# Exploring a nanobody interface with a folate-binding domain protein

The starting design is a 114-residue nanobody (VHH) that sets its three CDR loops and part of its framework against a largely β-strand surface. Its target is an aminomethyltransferase folate-binding domain-containing protein from Rhodanobacteraceae, or possibly one domain of it. All structures and binding outcomes here are computed predictions, not assay results.

Target sequence: MSPTAPTLPAETLVIEGPDAAQFMHGQFTSPVLALSVGSWQFSAWLDATGRVRALFHLARLADQRWVLLLRGGQAGDLKNELSRFVFRARVELLVQPVGLLTAGPAMALHATEEAEGILHVGCGDHSIVIAAEAPGDDLRAMQIREGWPWLPAGAIGQYNAASLGLHHLGAVALDKGCYPGQEIVARLHYRGGNKRRLCRVMLSQAVAPDTRLKRVGDGAELHLLDAVGGDSGVTGLAVAHEDWLIASQDSHDALLTCGARARIVESWGE

Starting nanobody: QVQLVESGGGLVQAGGSLRLSCAASGSIPSNGIMGWYRQAPGKQRELVAAISSKGTTKYADSVKGRFTLSRDNAKNTVYLQMNSLKPEDTAVYYCNVWGFTLYWGQGTQVTVSS

Predicted structure:
Amino acid sequence: MSPTAPTLPAETLVIEGPDAAQFMHGQFTSPVLALSVGSWQFSAWLDATGRVRALFHLARLADQRWVLLLRGGQAGDLKNELSRFVFRARVELLVQPVGLLTAGPAMALHATEEAEGILHVGCGDHSIVIAAEAPGDDLRAMQIREGWPWLPAGAIGQYNAASLGLHHLGAVALDKGCYPGQEIVARLHYRGGNKRRLCRVMLSQAVAPDTRLKRVGDGAELHLLDAVGGDSGVTGLAVAHEDWLIASQDSHDALLTCGARARIVESWGE
Amino acid sequence: QVQLVESGGGLVQAGGSLRLSCAASGSIPSNGIMGWYRQAPGKQRELVAAISSKGTTKYADSVKGRFTLSRDNAKNTVYLQMNSLKPEDTAVYYCNVWGFTLYWGQGTQVTVSS
Repeated sequence: MSPTAPTLPAETLVIEGPDAAQFMHGQFTSPVLALSVGSWQFSAWLDATGRVRALFHLARLADQRWVLLLRGGQAGDLKNELSRFVFRARVELLVQPVGLLTAGPAMALHATEEAEGILHVGCGDHSIVIAAEAPGDDLRAMQIREGWPWLPAGAIGQYNAASLGLHHLGAVALDKGCYPGQEIVARLHYRGGNKRRLCRVMLSQAVAPDTRLKRVGDGAELHLLDAVGGDSGVTGLAVAHEDWLIASQDSHDALLTCGARARIVESWGE
Repeated sequence: QVQLVESGGGLVQAGGSLRLSCAASGSIPSNGIMGWYRQAPGKQRELVAAISSKGTTKYADSVKGRFTLSRDNAKNTVYLQMNSLKPEDTAVYYCNVWGFTLYWGQGTQVTVSS
């Protein structure tokens, strides 16, 4: 067992029924109606102010059956919040039993299949495998390298789509019709002004996910979303204030108020 | 194809007990989770309890400590022992074999009178 690679529980929600596609298309940020059976897309659910309430893989397994694999948060909470918008739609929302997430063999990006109670989510050079009893492999390192965040509790409802790198994921469409928060998404896309970006970071020592970190000197914030440990520190994804991205003549690690050193390795959202 | 047959529902007084059973037949997924959902009038179906092929269980908070799910793998049958029943447990109880393809039984009515 890796000392810093906890098992990721799978939080999944089935959405099923004759109105499922239309319901989700009106609520989620991605072009749901364009998704084929056997395919998945990143998608999100925003509040009216454009903050991300949920980030997930949206997989279409059959004409009227869809699965959301949440990237953070609880499927029960999502079901409860979404249910208030169902109204008269002929759709059922079903929380599935929690399984374990593991890394699997290479599978084409955006491909998905279910076999023998196992869901496979294609990620290109690897896959996400959800099974009740499969051994856990270290999925987080591969996902961090791709810039694919898992949202801790402190990040849910706190950031707009751009700050969490949702455009990098292809999770957000502007040419699909209305959804909650779209006005804010469009404004930031066309006008800019986003103060935060998703970054891959290296930290000199272990820091718990969901920790808000500050740079010594100017107090620039770094919110660690997810991390995996190495022998001498951690690699993770963080939401960084834009001040972290100002060009520097020195490639030295920055000192944080907690005593750790941090370096931005890669950023998304340019 | 999976076929599911529920039995054991009925009318019971509050504080009473019932035992539901569900026999599954057909091509049951090798990693399939069996369990129970319930649906009260005017509500969406909700997960009650689930059990893996290796006996790992999960219960909804509302039934934890009162309901016990067990599984006989040789018979592909699950049993839901429901104790200390409350009127809010009144619902149609559906057996399910979970994979991301869902298989449902016809349901069995449980009515708990106050």

Numbering runs sequentially along each chain and follows no antibody scheme. CDR1 lies along target Glu116, while CDR2 meets Pro97 and Glu133. In CDR3, Phe100 nestles among target Thr12, Val67, Glu114, Ile118, Leu119 and Ile130. Framework residues Tyr37, Gln44, Arg45 and Trp104 line the target stretch from Val91 to Gln96.

Each mutant is compared with the parent sequence, the best design so far. Changes always refer to the nanobody.

## 1. S52R and F100Y

What happens with arginine in CDR2 and tyrosine in CDR3?

Result: The pair is predicted to impair binding severely, and no reliable pose emerges. In the parent, Ser52 hydrogen-bonds to target Glu133 and Phe100 occupies a largely hydrophobic pocket. Arginine may be too long, or tyrosine's hydroxyl hard to bury.

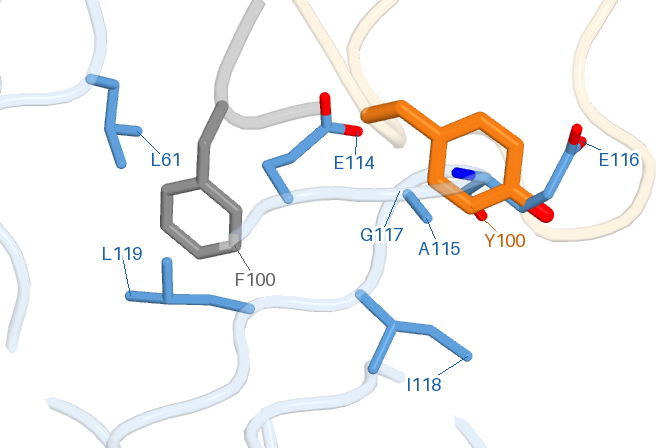
F100Y laid onto the earlier pose near target Leu61, Glu114, Ile118 and Leu119, with the old side chain gray, the new one orange and target residues blue. These views use one predicted model apiece and draw its polar contacts as dashes; a bond that most other predictions lack is treated as absent in the text.

## 2. I28F, S30K and F100Y

How does the same tyrosine fare alongside two CDR1 changes?

Result: This mutant is also predicted to impair binding greatly, with no dependable placement. The parent's Ile28 grazes target Glu116, and Ser30 bonds to it through the backbone. Suspicion falls on the shared F100Y, though it is not tested alone.

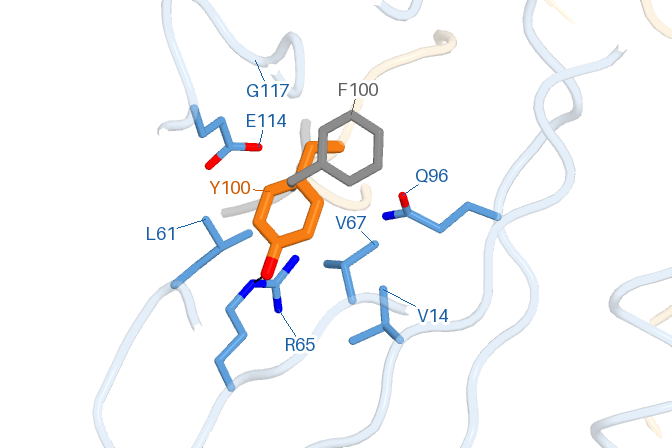
F100Y with target Val14, Leu61, Arg65, Val67 and Glu114.

## 3. A50L, W98T and G99Y

What follows from redistributing bulk across CDR2 and CDR3?

Result: These changes are predicted to impair binding sharply, leaving the pose uncertain. Ala50 and Trp98 originally rest against target Pro97, and Trp98 hydrogen-bonds to Gln96. Leucine could crowd the proline, or tyrosine could disturb the loop at Gly99, but the effects cannot be separated.

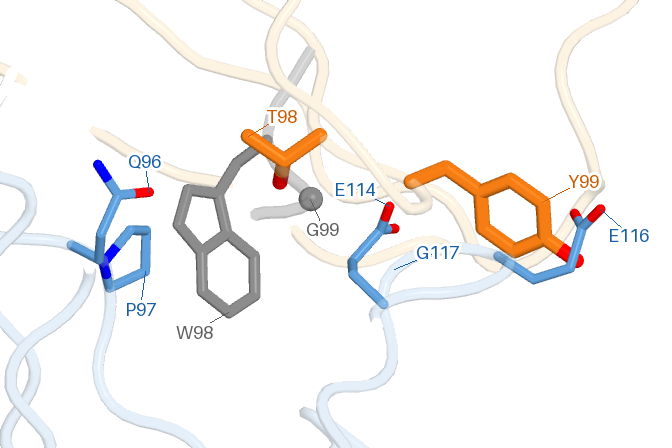
W98T and G99Y laid onto the earlier pose near target Gln96, Pro97, Glu114 and Glu116.

## 4. F100L and L102V

What do smaller hydrophobic residues do in CDR3?

Result: Shrinking both is predicted to impair binding heavily, and the mutant finds no convincing pose. Leucine may underfill Phe100's pocket, while valine may fall short of target Val14, which Leu102 touches.

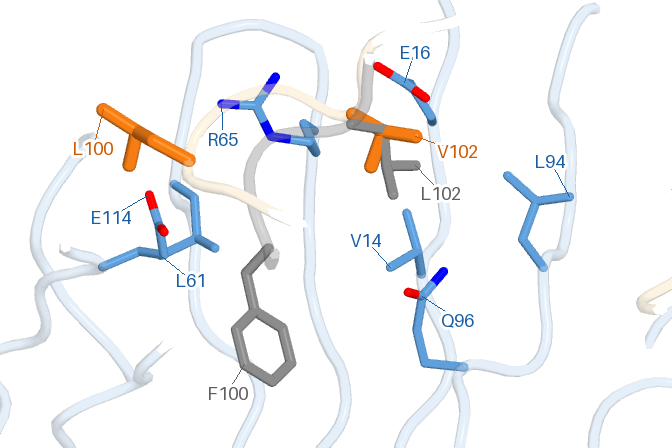
F100L and L102V laid onto the earlier pose near target Val14, Leu61, Arg65 and Leu94.

## 5. I33V, W98Y and F100L

How does Leu100 behave with trimmed side chains at 33 and 98?

Result: The combination is predicted to impair binding markedly, again without a trustworthy pose. It alters Ile33's contact with target Pro97 and Ala132, and Trp98's with Gln96 and Pro97. Every mutant replacing Phe100 has lost its pose, suggesting that this ring is an anchor, although other changes always accompany its removal.

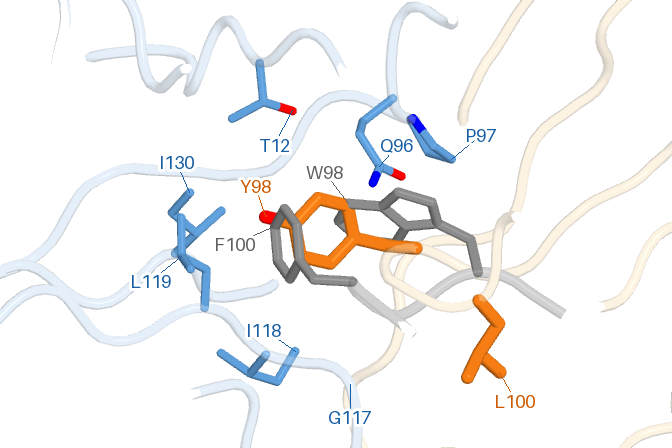
W98Y and F100L with target Thr12, Gln96, Pro97, Ile118, Leu119 and Ile130.

## 6. S30R and K58Q

What if CDR1 gains a positive charge and CDR2 loses one?

Result: The exchange is predicted to improve binding greatly, and this mutant becomes the parent sequence. Lys58 only brushes target Pro97 and Val98, whereas Gln58 settles against both and hydrogen-bonds to the Val98 backbone. Arg30 loses serine's backbone bond and only skims Glu116 and Ile118, though its charge may suit the glutamate. The contacts point toward Gln58, but neither change is isolated.

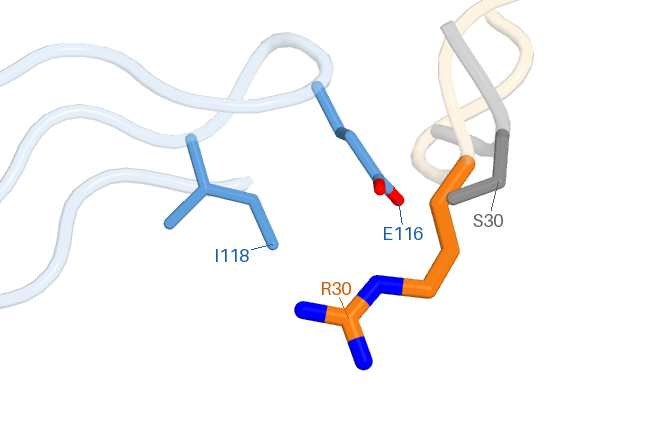
S30R beside target Glu116 and Ile118.

## 7. N31L

What does leucine do in place of this CDR1 asparagine?

Result: This single change is predicted to impair binding severely. In the current parent, Asn31 lightly touches target Gly117 and Ala132; Leu31 makes no lasting contact. Elsewhere, Tyr37 and Gly99 lose hydrogen bonds to target Gln96. The local contacts hardly explain so large an effect, so asparagine may help shape the loop.

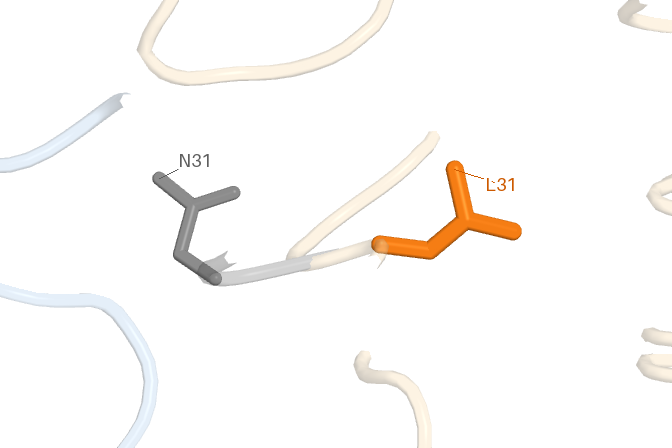
N31L with the old binder laid onto the new pose and no target residue close enough to draw.

## 8. T56R

How does a long, basic residue fare at this CDR2 position?

Result: T56R is predicted to improve binding and joins the parent sequence. Thr56 has no steady partner, but arginine hydrogen-bonds to the backbone of target Ala132. Its reach probably supplies the gain, and neighboring Glu133 may welcome the charge.

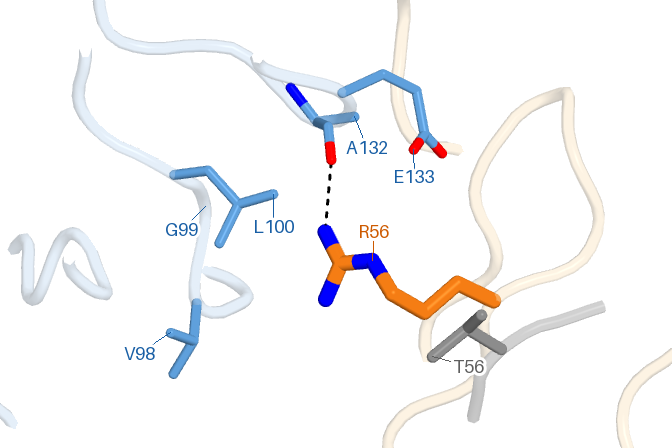
T56R near target Val98, Ala132 and Glu133.

## 9. I33V and K54L

What comes of shortening residue 33 and neutralizing residue 54?

Result: Predicted binding is essentially unchanged, so the parent stays. Val33 keeps target Pro97 but loses Ala132, and Leu54 lies against Glu133 as lysine does. Both positions appear tolerant, unless opposing effects cancel.

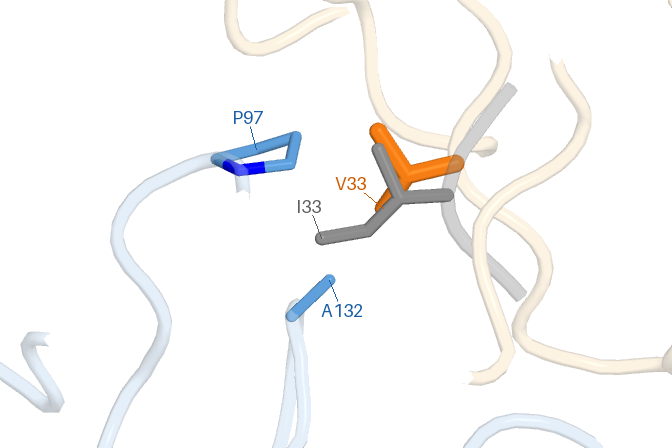
I33V beside target Pro97 and Ala132.

## 10. R30S and Q58N

What happens with serine restored at 30 and a shorter amide at 58?

Result: Together they are predicted to impair binding greatly. Ser30 loses arginine's light touch on target Glu116. Asn58, one methylene shorter than glutamine, loses Pro97 and the bond to the Val98 backbone. Reach at 58 probably matters, although the lost charge at 30 may contribute.

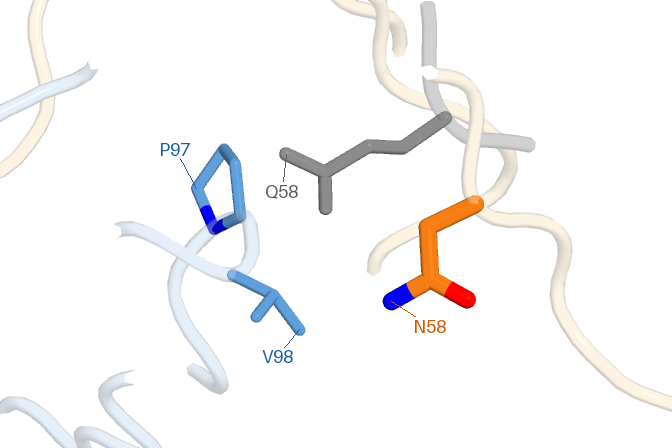
Q58N beside target Pro97 and Val98.

## 11. S52T, S53I and G99M

What is the effect of enlarging three small loop residues?

Result: The trio is predicted to improve binding and is carried forward. Thr52 keeps serine's hydrogen bond to target Glu133 and adds close contact, while Ile53 just reaches the same residue. Met99 leans on Pro97, where glycine has no steady contact. A snugger fit is plausible, but no single change can take the credit.

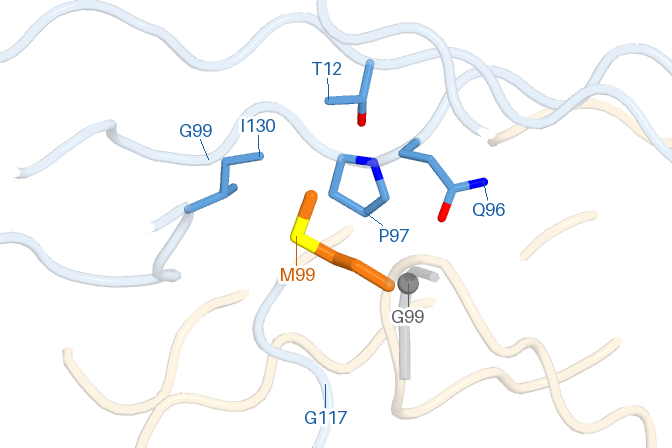
G99M among target Thr12, Gln96, Pro97 and Ile130.

## 12. I28L and W98G

What if a CDR1 isoleucine becomes leucine and a CDR3 tryptophan becomes glycine?

Result: This mutant is predicted to improve binding and becomes the parent sequence. Leu28 gains only a faint contact with target Glu116. Trp98, by now against Glu116 and Gly117, gives way to a glycine that grazes Gln96. Meanwhile Arg30 closes on Glu116, Met99 meets Gln96, and Lys54 forms a salt bridge with Glu133. Removing the ring may let the loops settle, though Leu28 could also help.

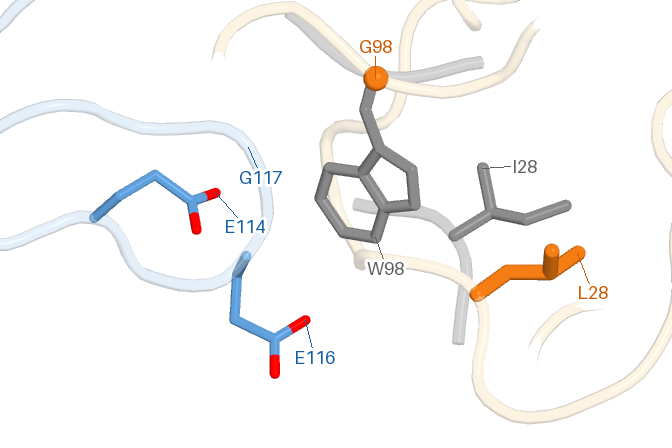
W98G and I28L near target Glu114, Glu116 and Gly117.

## 13. R30K

How do lysine and arginine compare here?

Result: The swap leaves predicted binding about level, and Arg30 is kept. Both residues lie against target Glu116 and bond to it through their backbone, so either long, basic side chain seems adequate. Lys54's salt bridge with target Glu133 disappears without evident cost.

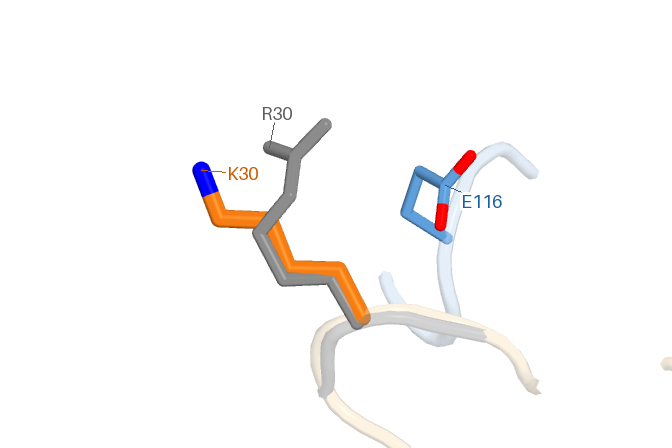
R30K beside target Glu116.

## 14. T52P and L102R

What do proline in CDR2 and arginine in CDR3 bring?

Result: They are predicted to impair binding. Proline lacks threonine's hydroxyl and loses target Glu133, while Arg56 loses its bond to Ala132. Arg102 gains a hydrogen bond to target Gln96 but abandons Val14, and Tyr37's bond to Gln96 disappears. Either change could be responsible.

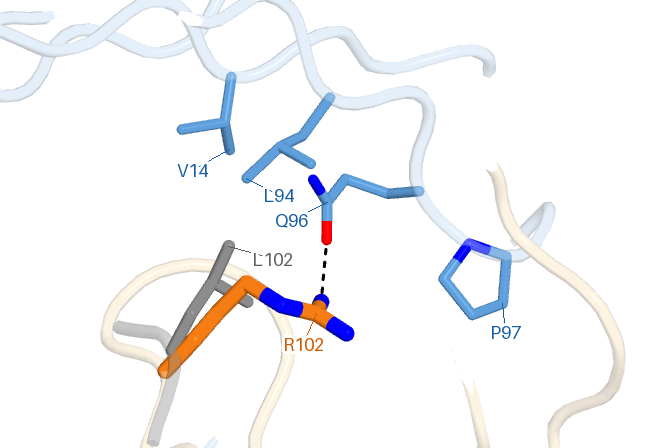
L102R near target Val14, Leu94 and Gln96.

## 15. Q58R and T101D

How does the interface respond to two added charges?

Result: This pair is predicted to impair binding. Arg58 forms a salt bridge with target Glu11, and Asp101 with Arg65. However, Gln58's bond to the Val98 backbone and Thr101's bond to Glu114 are lost, and Asn31 loses its backbone pairing with Glu116. The new bridges apparently cannot repay these losses, and aspartate may also repel Glu114.

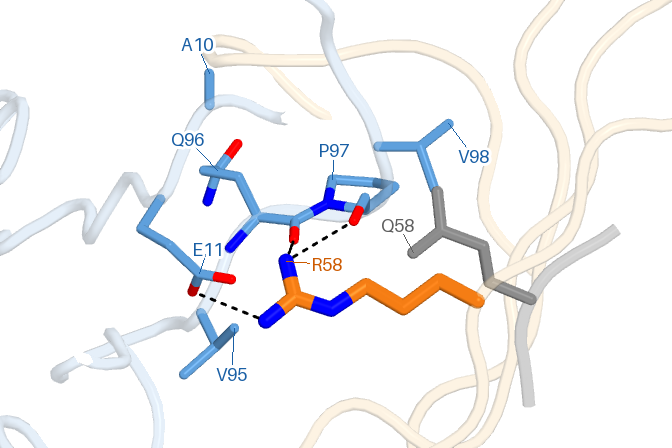
Q58R near target Glu11, Gln96, Pro97 and Val98.

## 16. L28K, P29K and L102Y

What happens with two lysines in CDR1 and tyrosine at 102?

Result: The mutant is predicted to impair binding, so the parent stands. Tyr102 retains leucine's contacts with target Val14 and Gln96, adding Leu94 and a hydrogen bond to Gln96. Neither lysine keeps hold of Glu116, and Arg30 and Asn31 lose backbone bonds to it. A disrupted CDR1, perhaps from losing the rigid Pro29, may outweigh any benefit from tyrosine.

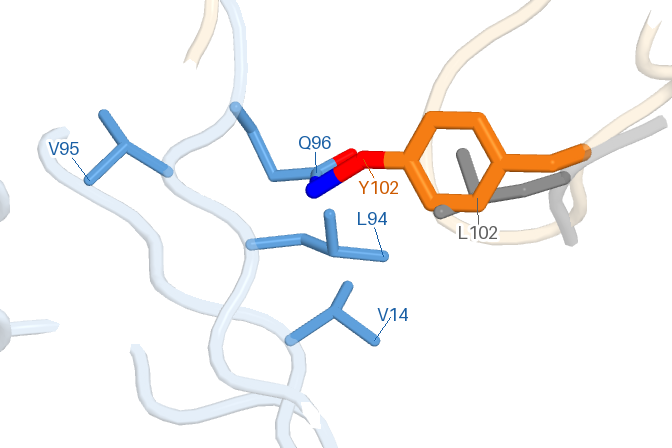
L102Y with target Val14, Leu94, Val95 and Gln96.

## The best design

The best design is mutant 12, which carries I28L, S30R, S52T, S53I, T56R, K58Q, W98G and G99M. Its interface is modelled with confidence, and it is predicted to bind far better than the starting design.

Final nanobody: QVQLVESGGGLVQAGGSLRLSCAASGSLPRNGIMGWYRQAPGKQRELVAAITIKGRTQYADSVKGRFTLSRDNAKNTVYLQMNSLKPEDTAVYYCNVGMFTLYWGQGTQVTVSS

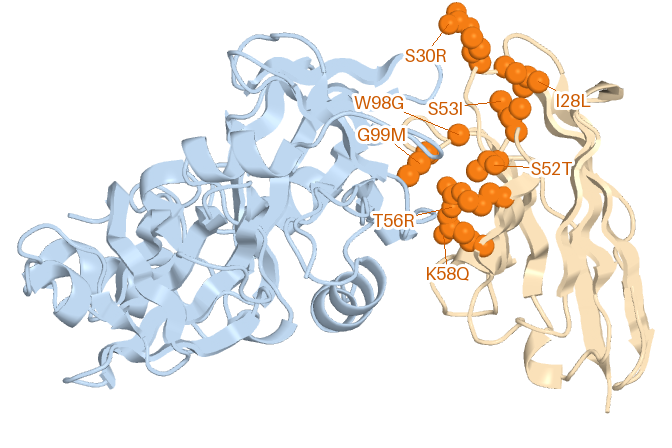
The whole final complex, with the target pale blue, the nanobody pale orange and side chains that differ from the start as orange spheres.

## What this target wants from a binder

In CDR3, the predictions favor Phe100 in the hydrophobic pocket, Thr101 bonding to target Arg65 and Glu114, and Leu102 against Val14. The best combination has glycine at 98 and flexible, nonpolar methionine at 99.

In CDR1, they favor Pro29, a long basic residue at 30 and Asn31 along target Glu116. In CDR2, they favor small Ala50 against Pro97, a hydroxyl at 52 for Glu133, and side chains long enough to bond to the target backbone: Arg56 to Ala132 and Gln58 to Val98. Framework Tyr37, Gln44, Arg45 and Trp104 also carry the modelled interface, though none is varied.

The predictions argue against leucine at 31 and, from combined changes only, against replacing Phe100, shortening Gln58 or putting proline at 52. They also discourage adding charges at the expense of existing hydrogen bonds and close contacts.